User: What surface does this minibinder cover on its target, a DUF1416 domain-containing protein from Actinomycetota?

Target: MSGCGAVVGGVSLDNVDISNQAVIQGVISSGNAPASVGYARLLDRNDEFVAEVPISKQGEFRFFTVAGDWTVVALVPGANSRTQVQATIGKVLDVDISITK

Starting binder: GNESRELLKIYEKDDLRGSLYQYKNGDFLIEIRKIGTGEFVHVKIPKDKIEEDKEKALIILAGQFPAEIKAVEEIFKVFLKKMRSLQ

This is the structural model for those sequences.
């Protein structure tokens, strides 16, 4: 199963205490399907690179981080997209990103 | 740019491999990778913000490997010591 100890995020949030951290997660799609290869990149409010993770074969990504203004950059072969988000301690933000070719 | 980076240290614990890099401008990059998989996380720490960013960096790193939190913490402590020694 793509989610078992997965490339992105690892575990179900049902058993994770997120009271002191923020979660940004979602699915990156390219064309009309989830991307199967690529990365999610996290930039801070000054557009400075902070972190990067690979997406799963189903396009899934997850960051645990601190509250703040963030930009998620979706990177797939031949294209990228940027999405500005606001993360809050103790909350999960779902951000689905669709990249057009 | 940040493409020119030097590998400073490798530290493995359990099934995780940590790699500490330094960019030409002195900033650091920590990679933690689950050995034998495609799972990894990269975190950048500006050279002049090590103490300010250490908690955020650990949150980001540990969040990607929640079943191996103790290993992540150990890798991070080793790399934190190395980064401080270069100040």
């Amino acid at each position: 199963m793509s989610g078992c100890g997965a490339v992105v995020g690892g575990v179900s949030l049902d058993n994770v205490d997120i009271s002191n951290q923020a979660v940004i997660q979602g699915v990156i799609s390219s064309g009309n399907a989830p991307a199967s290869v690529g990365y999610a990149r996290l930039l801070d409010r000054n557009d400075e690179f902070v972190a990067e993770v690979p997406i799963s074969k189903q396009g899934e990504f997850r960051f645990f981080t601190v509250a703040g203004d963030w930009t998620v950059v979706a990177l797939v072969p031949g294209a990228n997209s940027r999405t500005q988000v606001q993360a809050t301690i103790g909350k999960v933000l779902d951000v689905d990103i669709s990249i057009t070719k | 740019g940040n493409e020119s980076r030097e590998l400073l240290k490798i530290y493995e614990k359990d099934d995780l491999r940590g790699s500490l890099y330094q960019y030409k401008n002195g900033d650091f990059l920590i990679e933690i990778r689950k050995i034998g998989t495609g799972e990894f996380v990269h975190v950048k720490i500006p050279k002049d913000k090590i103490e300010e960013d250490k908690e955020k960096a650990l949150i980001i790193l540990a969040g990607q490997f929640p079943a191996e939190i103790k290993a992540v913490e150990e890798i991070f402590k080793v790399f934190l010591k190395k980064m401080r020694s270069l100040q």

Advisor: It covers mostly strand surface, including the target's stretch from Phe49 to Pro54. The binder's fourth strand pairs with it through backbone hydrogen bonds to Val50 and Glu52, while a binder helix lies against the target's Gln21, Phe64, Thr65, Val66 and Trp70. Every structure and binding effect described here is computed, not measured.

User: Would I59L in the binder count as an affinity-maturing substitution?

Advisor: No, it erodes predicted affinity. Ile59, on the helix, rests against the target's Gln21, Phe64 and Thr65, whereas leucine keeps only Gln21. The binder's Ile60 gains a backbone hydrogen bond to Phe64, but that apparently cannot replace the fit of isoleucine's branched shape.

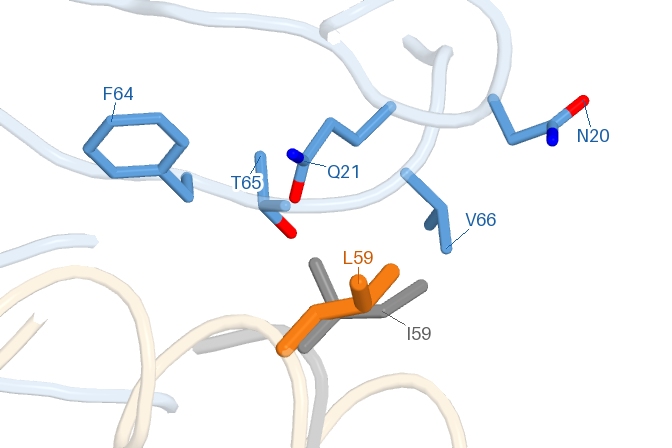
I59L beside the target's Gln21, Phe64 and Thr65, with the old side chain gray, the new one orange and target residues blue. Here and below, any dashes link polar atoms that lie close in one sampled model; the text counts only contacts that most of the models share.

User: Does F40Y make the binder bind better?

Advisor: No, predicted binding stays about the same. Phe40, on the pairing strand, lies against the target's Tyr39, Val53 and Pro54. Tyrosine gives up Tyr39 but packs against Glu52 and hydrogen-bonds to it, seemingly an even trade. Phe40 stays.

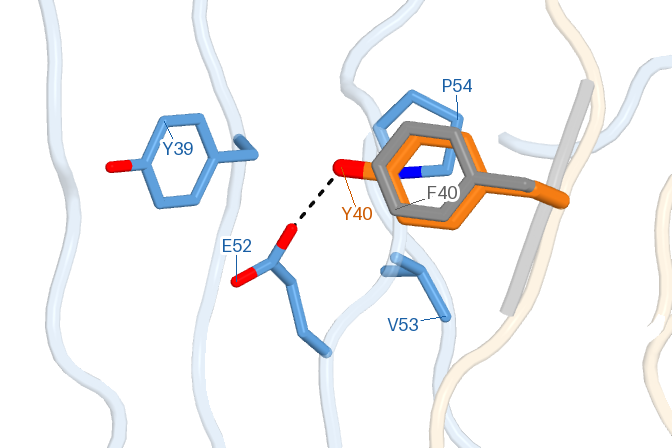
F40Y with the target's Tyr39, Glu52, Val53 and Pro54.

User: If we swap in F40E, does the binder hold on any differently?

Advisor: Yes, it is predicted to lose hold. Of the ring's target partners, glutamate retains only Pro54. A flexible, charged side chain is probably a poor cover for this largely nonpolar patch.

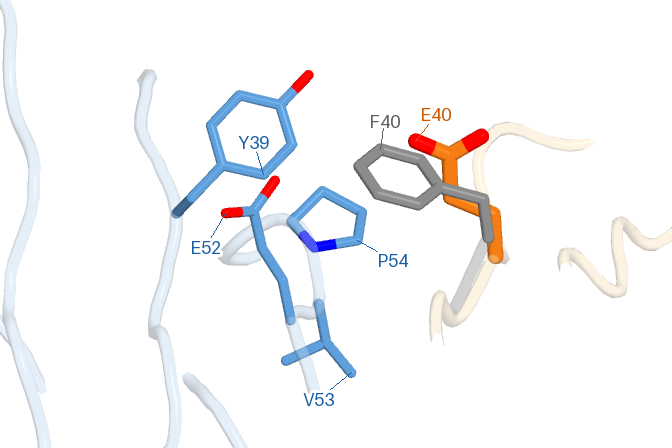
F40E with the target's Tyr39, Val53 and Pro54.

User: Would G38E mature affinity?

Advisor: No, computed affinity stays flat. Gly38, in a binder loop, only grazes the target's Pro54. Glutamate also brushes Lys57, likely too lightly for the opposite charges to matter, and the binder's Phe40 loses contact with Val53. The starting sequence remains the best design so far.

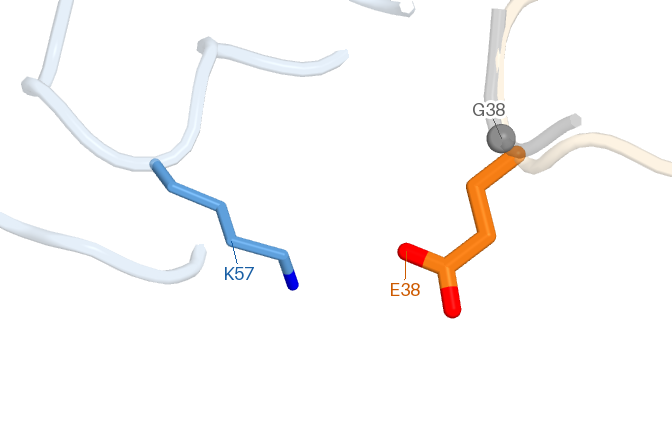
G38E near the target's Lys57.

User: Does V41I improve binding?

Advisor: Yes, predicted binding goes up. Both side chains sit on the pairing strand against the target's Val53. Isoleucine keeps the beta branching that suits strands and adds a carbon, which may fill the space better. That is an inference, since no new partner appears, and the binder's Phe40 and Ile60 lose touch with the target's Val53 and Ala51, respectively. This candidate becomes the best design so far, and V41I carries forward.

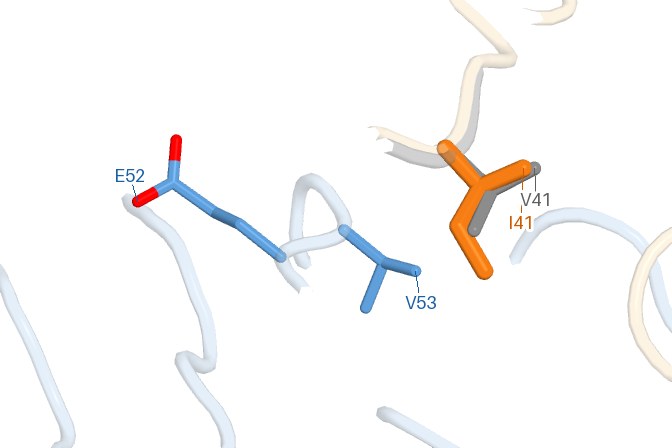
V41I with the target's Glu52 and Val53.

User: With V43I added, does the hold change?

Advisor: Yes, the modelled hold weakens. At this strand position, valine and isoleucine both just skim the target's Val50 and Ala51. The extra carbon finds no new partner, and the binder's Ile59 comes away from the target's Gln21, perhaps because the added bulk nudges the helix.

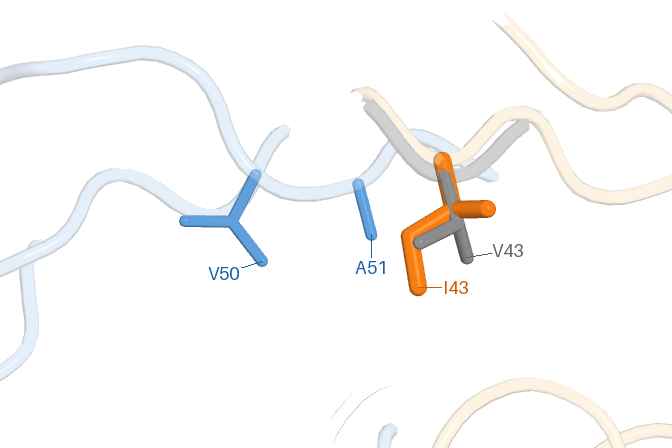
V43I with the target's Val50 and Ala51.

User: Is G63T an affinity-maturing change?

Advisor: No, predicted affinity falls sharply. Gly63, on the helix, makes only glancing contact with the target's Phe64. Threonine presses on both Phe64 and Gln21, and the binder shifts position. Glycine may be what lets the helix sit close.

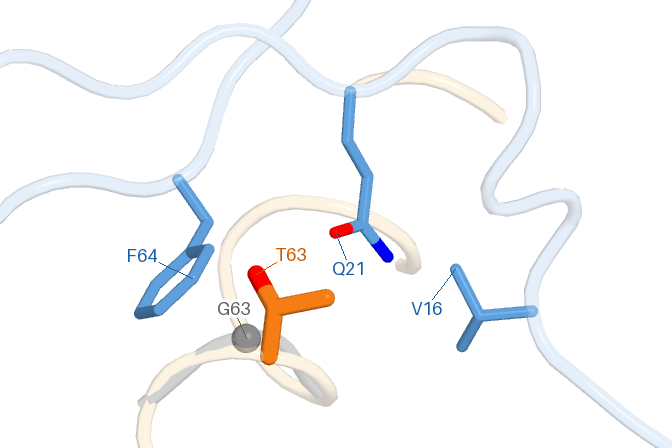
G63T with the target's Val16, Gln21 and Phe64, the old binder overlaid on the new pose.

User: Does K44Q help it bind?

Advisor: No, it is predicted to bind worse. Glutamine, like Lys44, lies on the target's Phe49 and makes the strand's backbone hydrogen bond to Val50. The binder's Leu29 even gains contact with Phe49, so the contacts don't explain the loss. Lysine's charge or long, slender chain may matter.

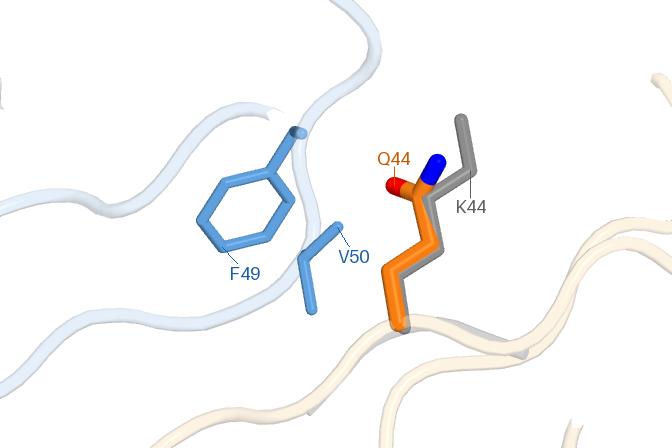
K44Q with the target's Phe49 and Val50.

User: If we swap in I41L, is the grip any different?

Advisor: Yes, the predicted grip is far weaker. Leucine still meets the target's Val53, and the binder's Leu29 picks up Phe49. On the helix, however, Ile59 loses the target's Gln21 and Phe64, and Gln64 loses Val53. Moving the branch point seems to unsettle the neighboring helix, so Ile41 stays.

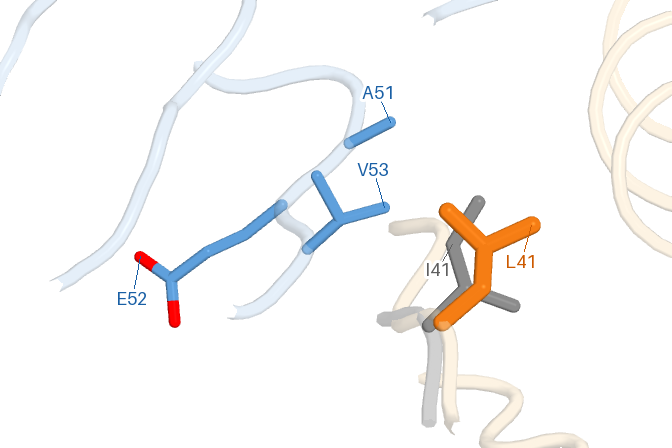
I41L with the target's Ala51, Glu52 and Val53.

User: Would K44I mature affinity?

Advisor: No, it erodes computed affinity severely. Isoleucine preserves both the packing on the target's Phe49 and the backbone bond to Val50, leaving the drop unexplained by contacts. Being nonpolar and suited to strands is evidently not enough here.

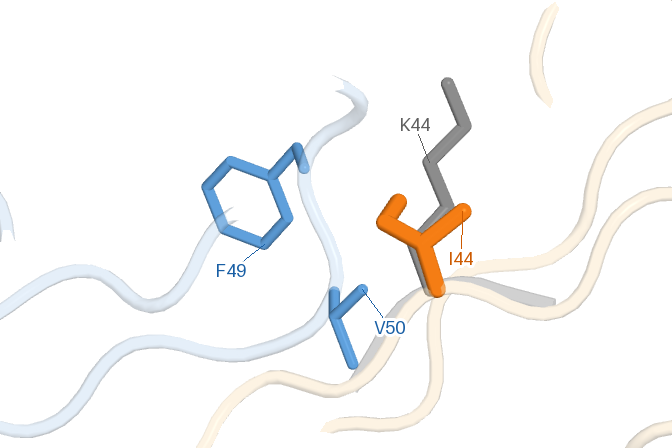
K44I with the target's Phe49 and Val50.

User: Does F40I give better binding?

Advisor: No, predicted binding is much worse. In the best design so far, Phe40 spans the target's Tyr39 and Pro54, but isoleucine reaches only Pro54. With tyrosine tolerated and glutamate not, the position appears to need a broad aromatic ring.

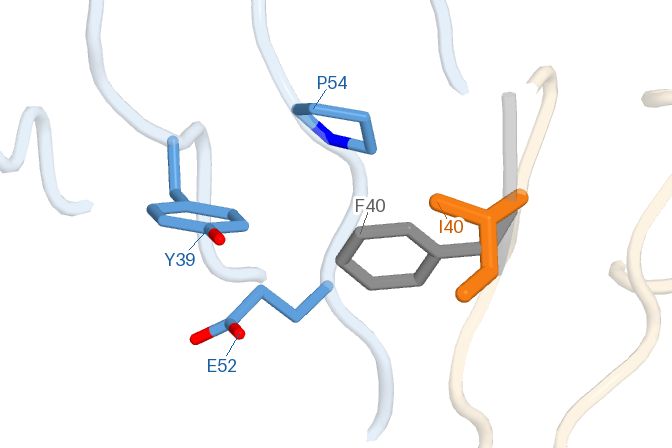
F40I with the target's Tyr39, Glu52 and Pro54.

User: Does the K44W candidate hold on any differently?

Advisor: Yes, it loses hold in the prediction. Tryptophan keeps lysine's contacts and adds packing on the target's Val50, but the binder's Ile59 parts from Gln21 and Phe64. The local gain may come at the helix's expense, and Lys44 stays.

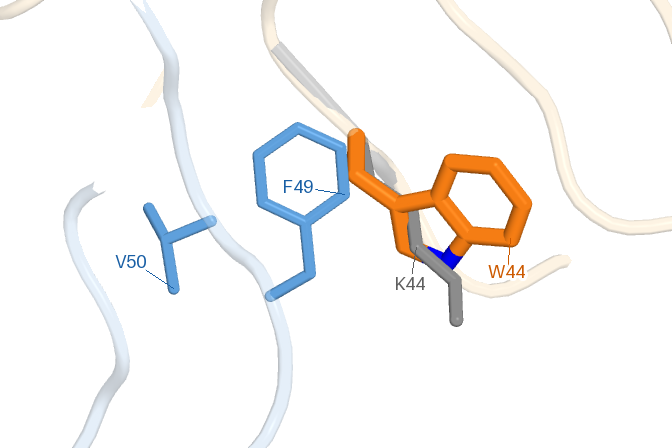
K44W with the target's Phe49 and Val50.

User: Would E39P count as affinity-maturing?

Advisor: No, predicted affinity drops steeply. Glu39, in the loop just before the pairing strand, rests on the target's Val8, while proline only brushes Val7. The binder moves, and its Ile59 loses the target's Phe64. Proline's rigid backbone plausibly distorts the entry into the strand.

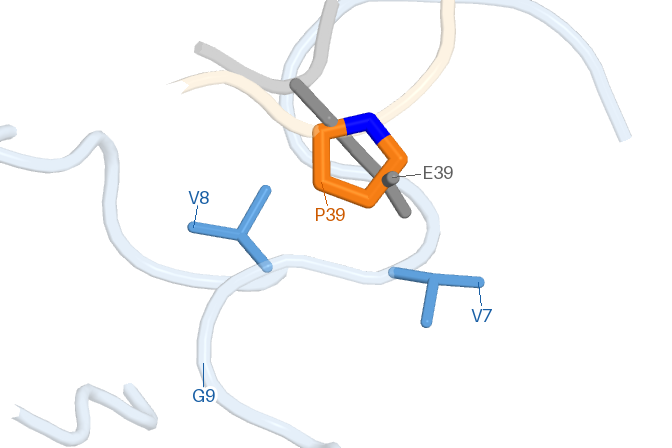
E39P with the target's Val7, Val8 and Gly9.

User: Does V43W make it bind better?

Advisor: No, it is predicted to bind far worse. Val43 lightly touches the target's Val50 and Ala51, but with tryptophan the binder cannot be placed reliably, so there are no new contacts to trust. The large ring may simply not fit.

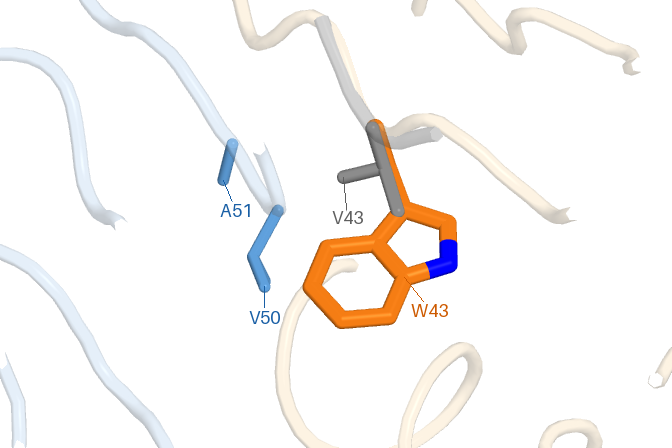
V43W with the target's Val50 and Ala51.

User: And if we swap in V43A, does the hold change?

Advisor: Yes, the computed hold slips. Alanine skims the target's Val50 and Ala51 as valine does, and the binder's Leu29 gains Phe49, so contacts offer no clear cause. Since smaller and larger side chains both fare worse, valine may be the size that best supports the binder's own packing.

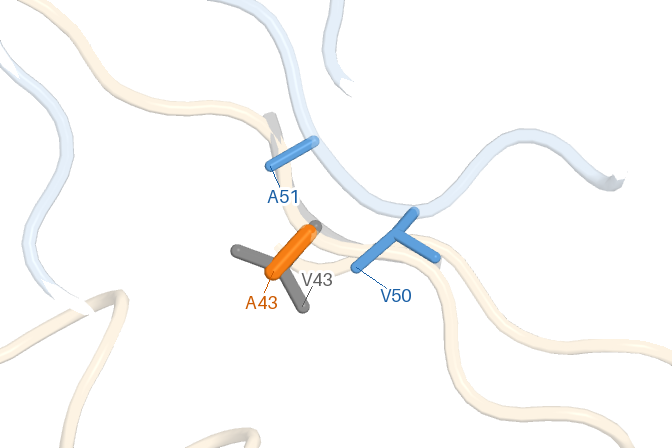
V43A with the target's Val50 and Ala51.

User: Would I59N mature affinity?

Advisor: No, it greatly erodes predicted affinity. Isoleucine's packing on the target's Gln21, Phe64 and Thr65 gives way to a backbone hydrogen bond with Gln21. The binder's Gln64 also loses Val53, although its Leu29 gains Phe49. As with leucine, a new hydrogen bond seems poor compensation for lost nonpolar fit.

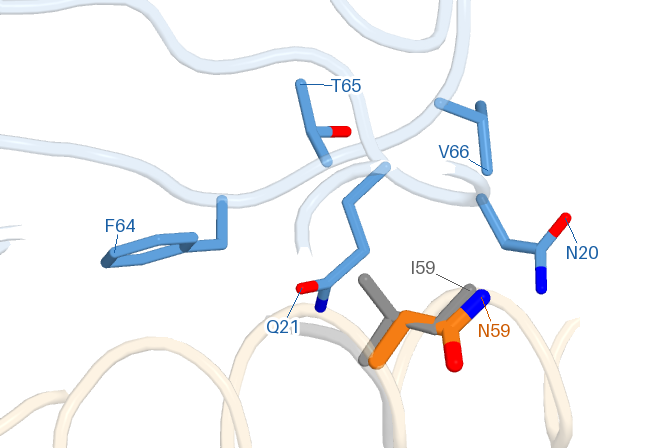
I59N with the target's Gln21, Phe64 and Thr65.

User: Does K56R strengthen binding?

Advisor: No, modelled binding is about the same. Lys56, on the helix, lies against the target's Val66 and Trp70. Arginine keeps both and also reaches Val50, suggesting that either long, positively charged chain serves. Lys56 is kept.

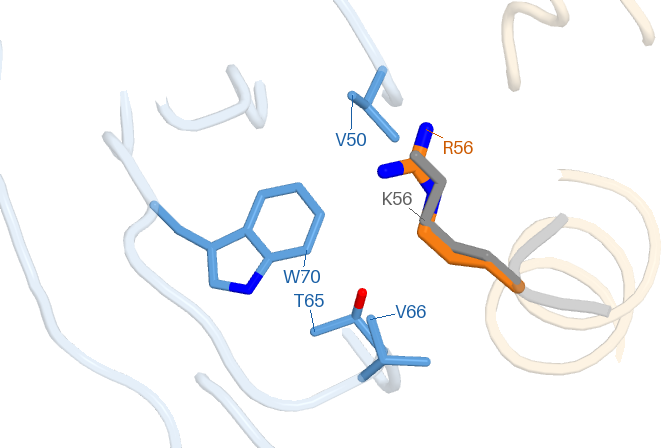
K56R with the target's Val50, Val66 and Trp70.

User: With H42L swapped in, does it hold on any differently?

Advisor: Yes, it is predicted to hold on better. His42 pairs with the target's Glu52 through the backbone. Leucine keeps that hydrogen bond and also packs against Glu52, probably along the nonpolar stem that even a charged side chain offers. H42L joins V41I in the best design so far.

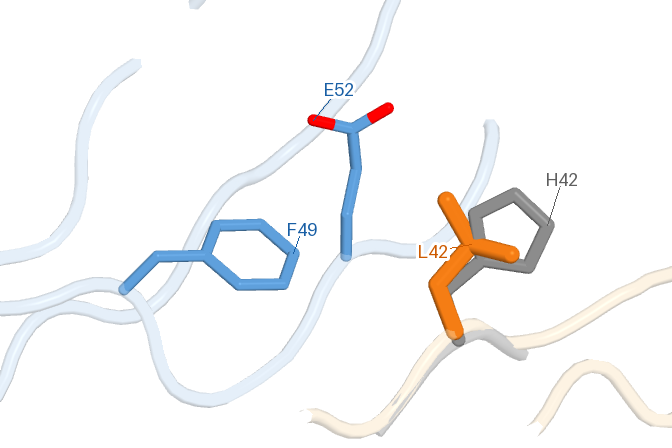
H42L with the target's Phe49 and Glu52.

User: On that background, would G38E be affinity-maturing?

Advisor: No, predicted affinity again stays flat. Glycine grazes the target's Pro54, and glutamate adds only a faint touch on Lys57. This loop position seems too peripheral for the charge to count, so Gly38 stays.

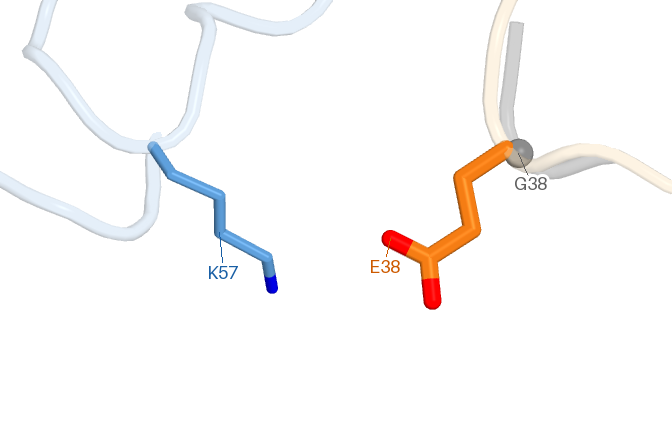
G38E beside the target's Lys57.

User: Which candidate is best overall?

Advisor: V41I+H42L, which is predicted to bind far better than the starting design and has a confidently modelled interface.

Its sequence: GNESRELLKIYEKDDLRGSLYQYKNGDFLIEIRKIGTGEFILVKIPKDKIEEDKEKALIILAGQFPAEIKAVEEIFKVFLKKMRSLQ

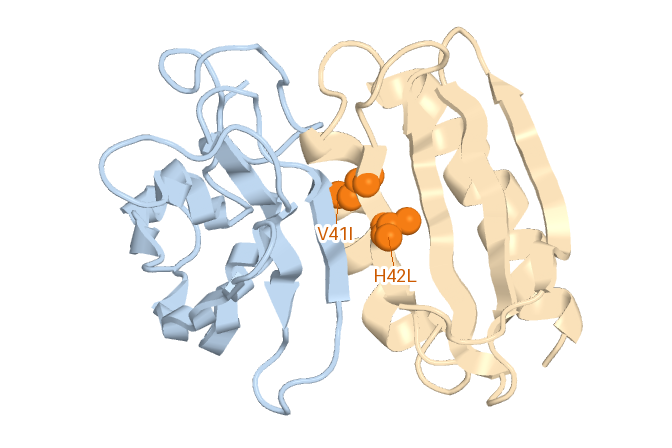
The final complex, with the target pale blue, the binder pale orange and the side chains that differ from the start as orange spheres.

User: So what does this target want from a binder?

Advisor: The predictions favor a strand that pairs with the target's Val50 and Glu52, with closely fitted side chains along it. That means an aromatic ring at binder position 40 over the target's Pro54, isoleucine at 41 against Val53, leucine at 42 along Glu52, valine at 43, and lysine at 44 on Phe49.

On the helix, they favor lysine or arginine at 56 against the target's Val66 and Trp70, isoleucine at 59 against Gln21, Phe64 and Thr65, and glycine at 63. The binder's Ile60 and Gln64 also touch the target, at Thr65 and Val53, but no candidate varies them.

They argue against proline at 39, losing the ring at 40, resizing 43, replacing Lys44, threonine at 63, and asparagine at 59. Even exchanging isoleucine for leucine at 41 or 59 costs predicted affinity, so side-chain shape appears to matter more here than simply adding contacts.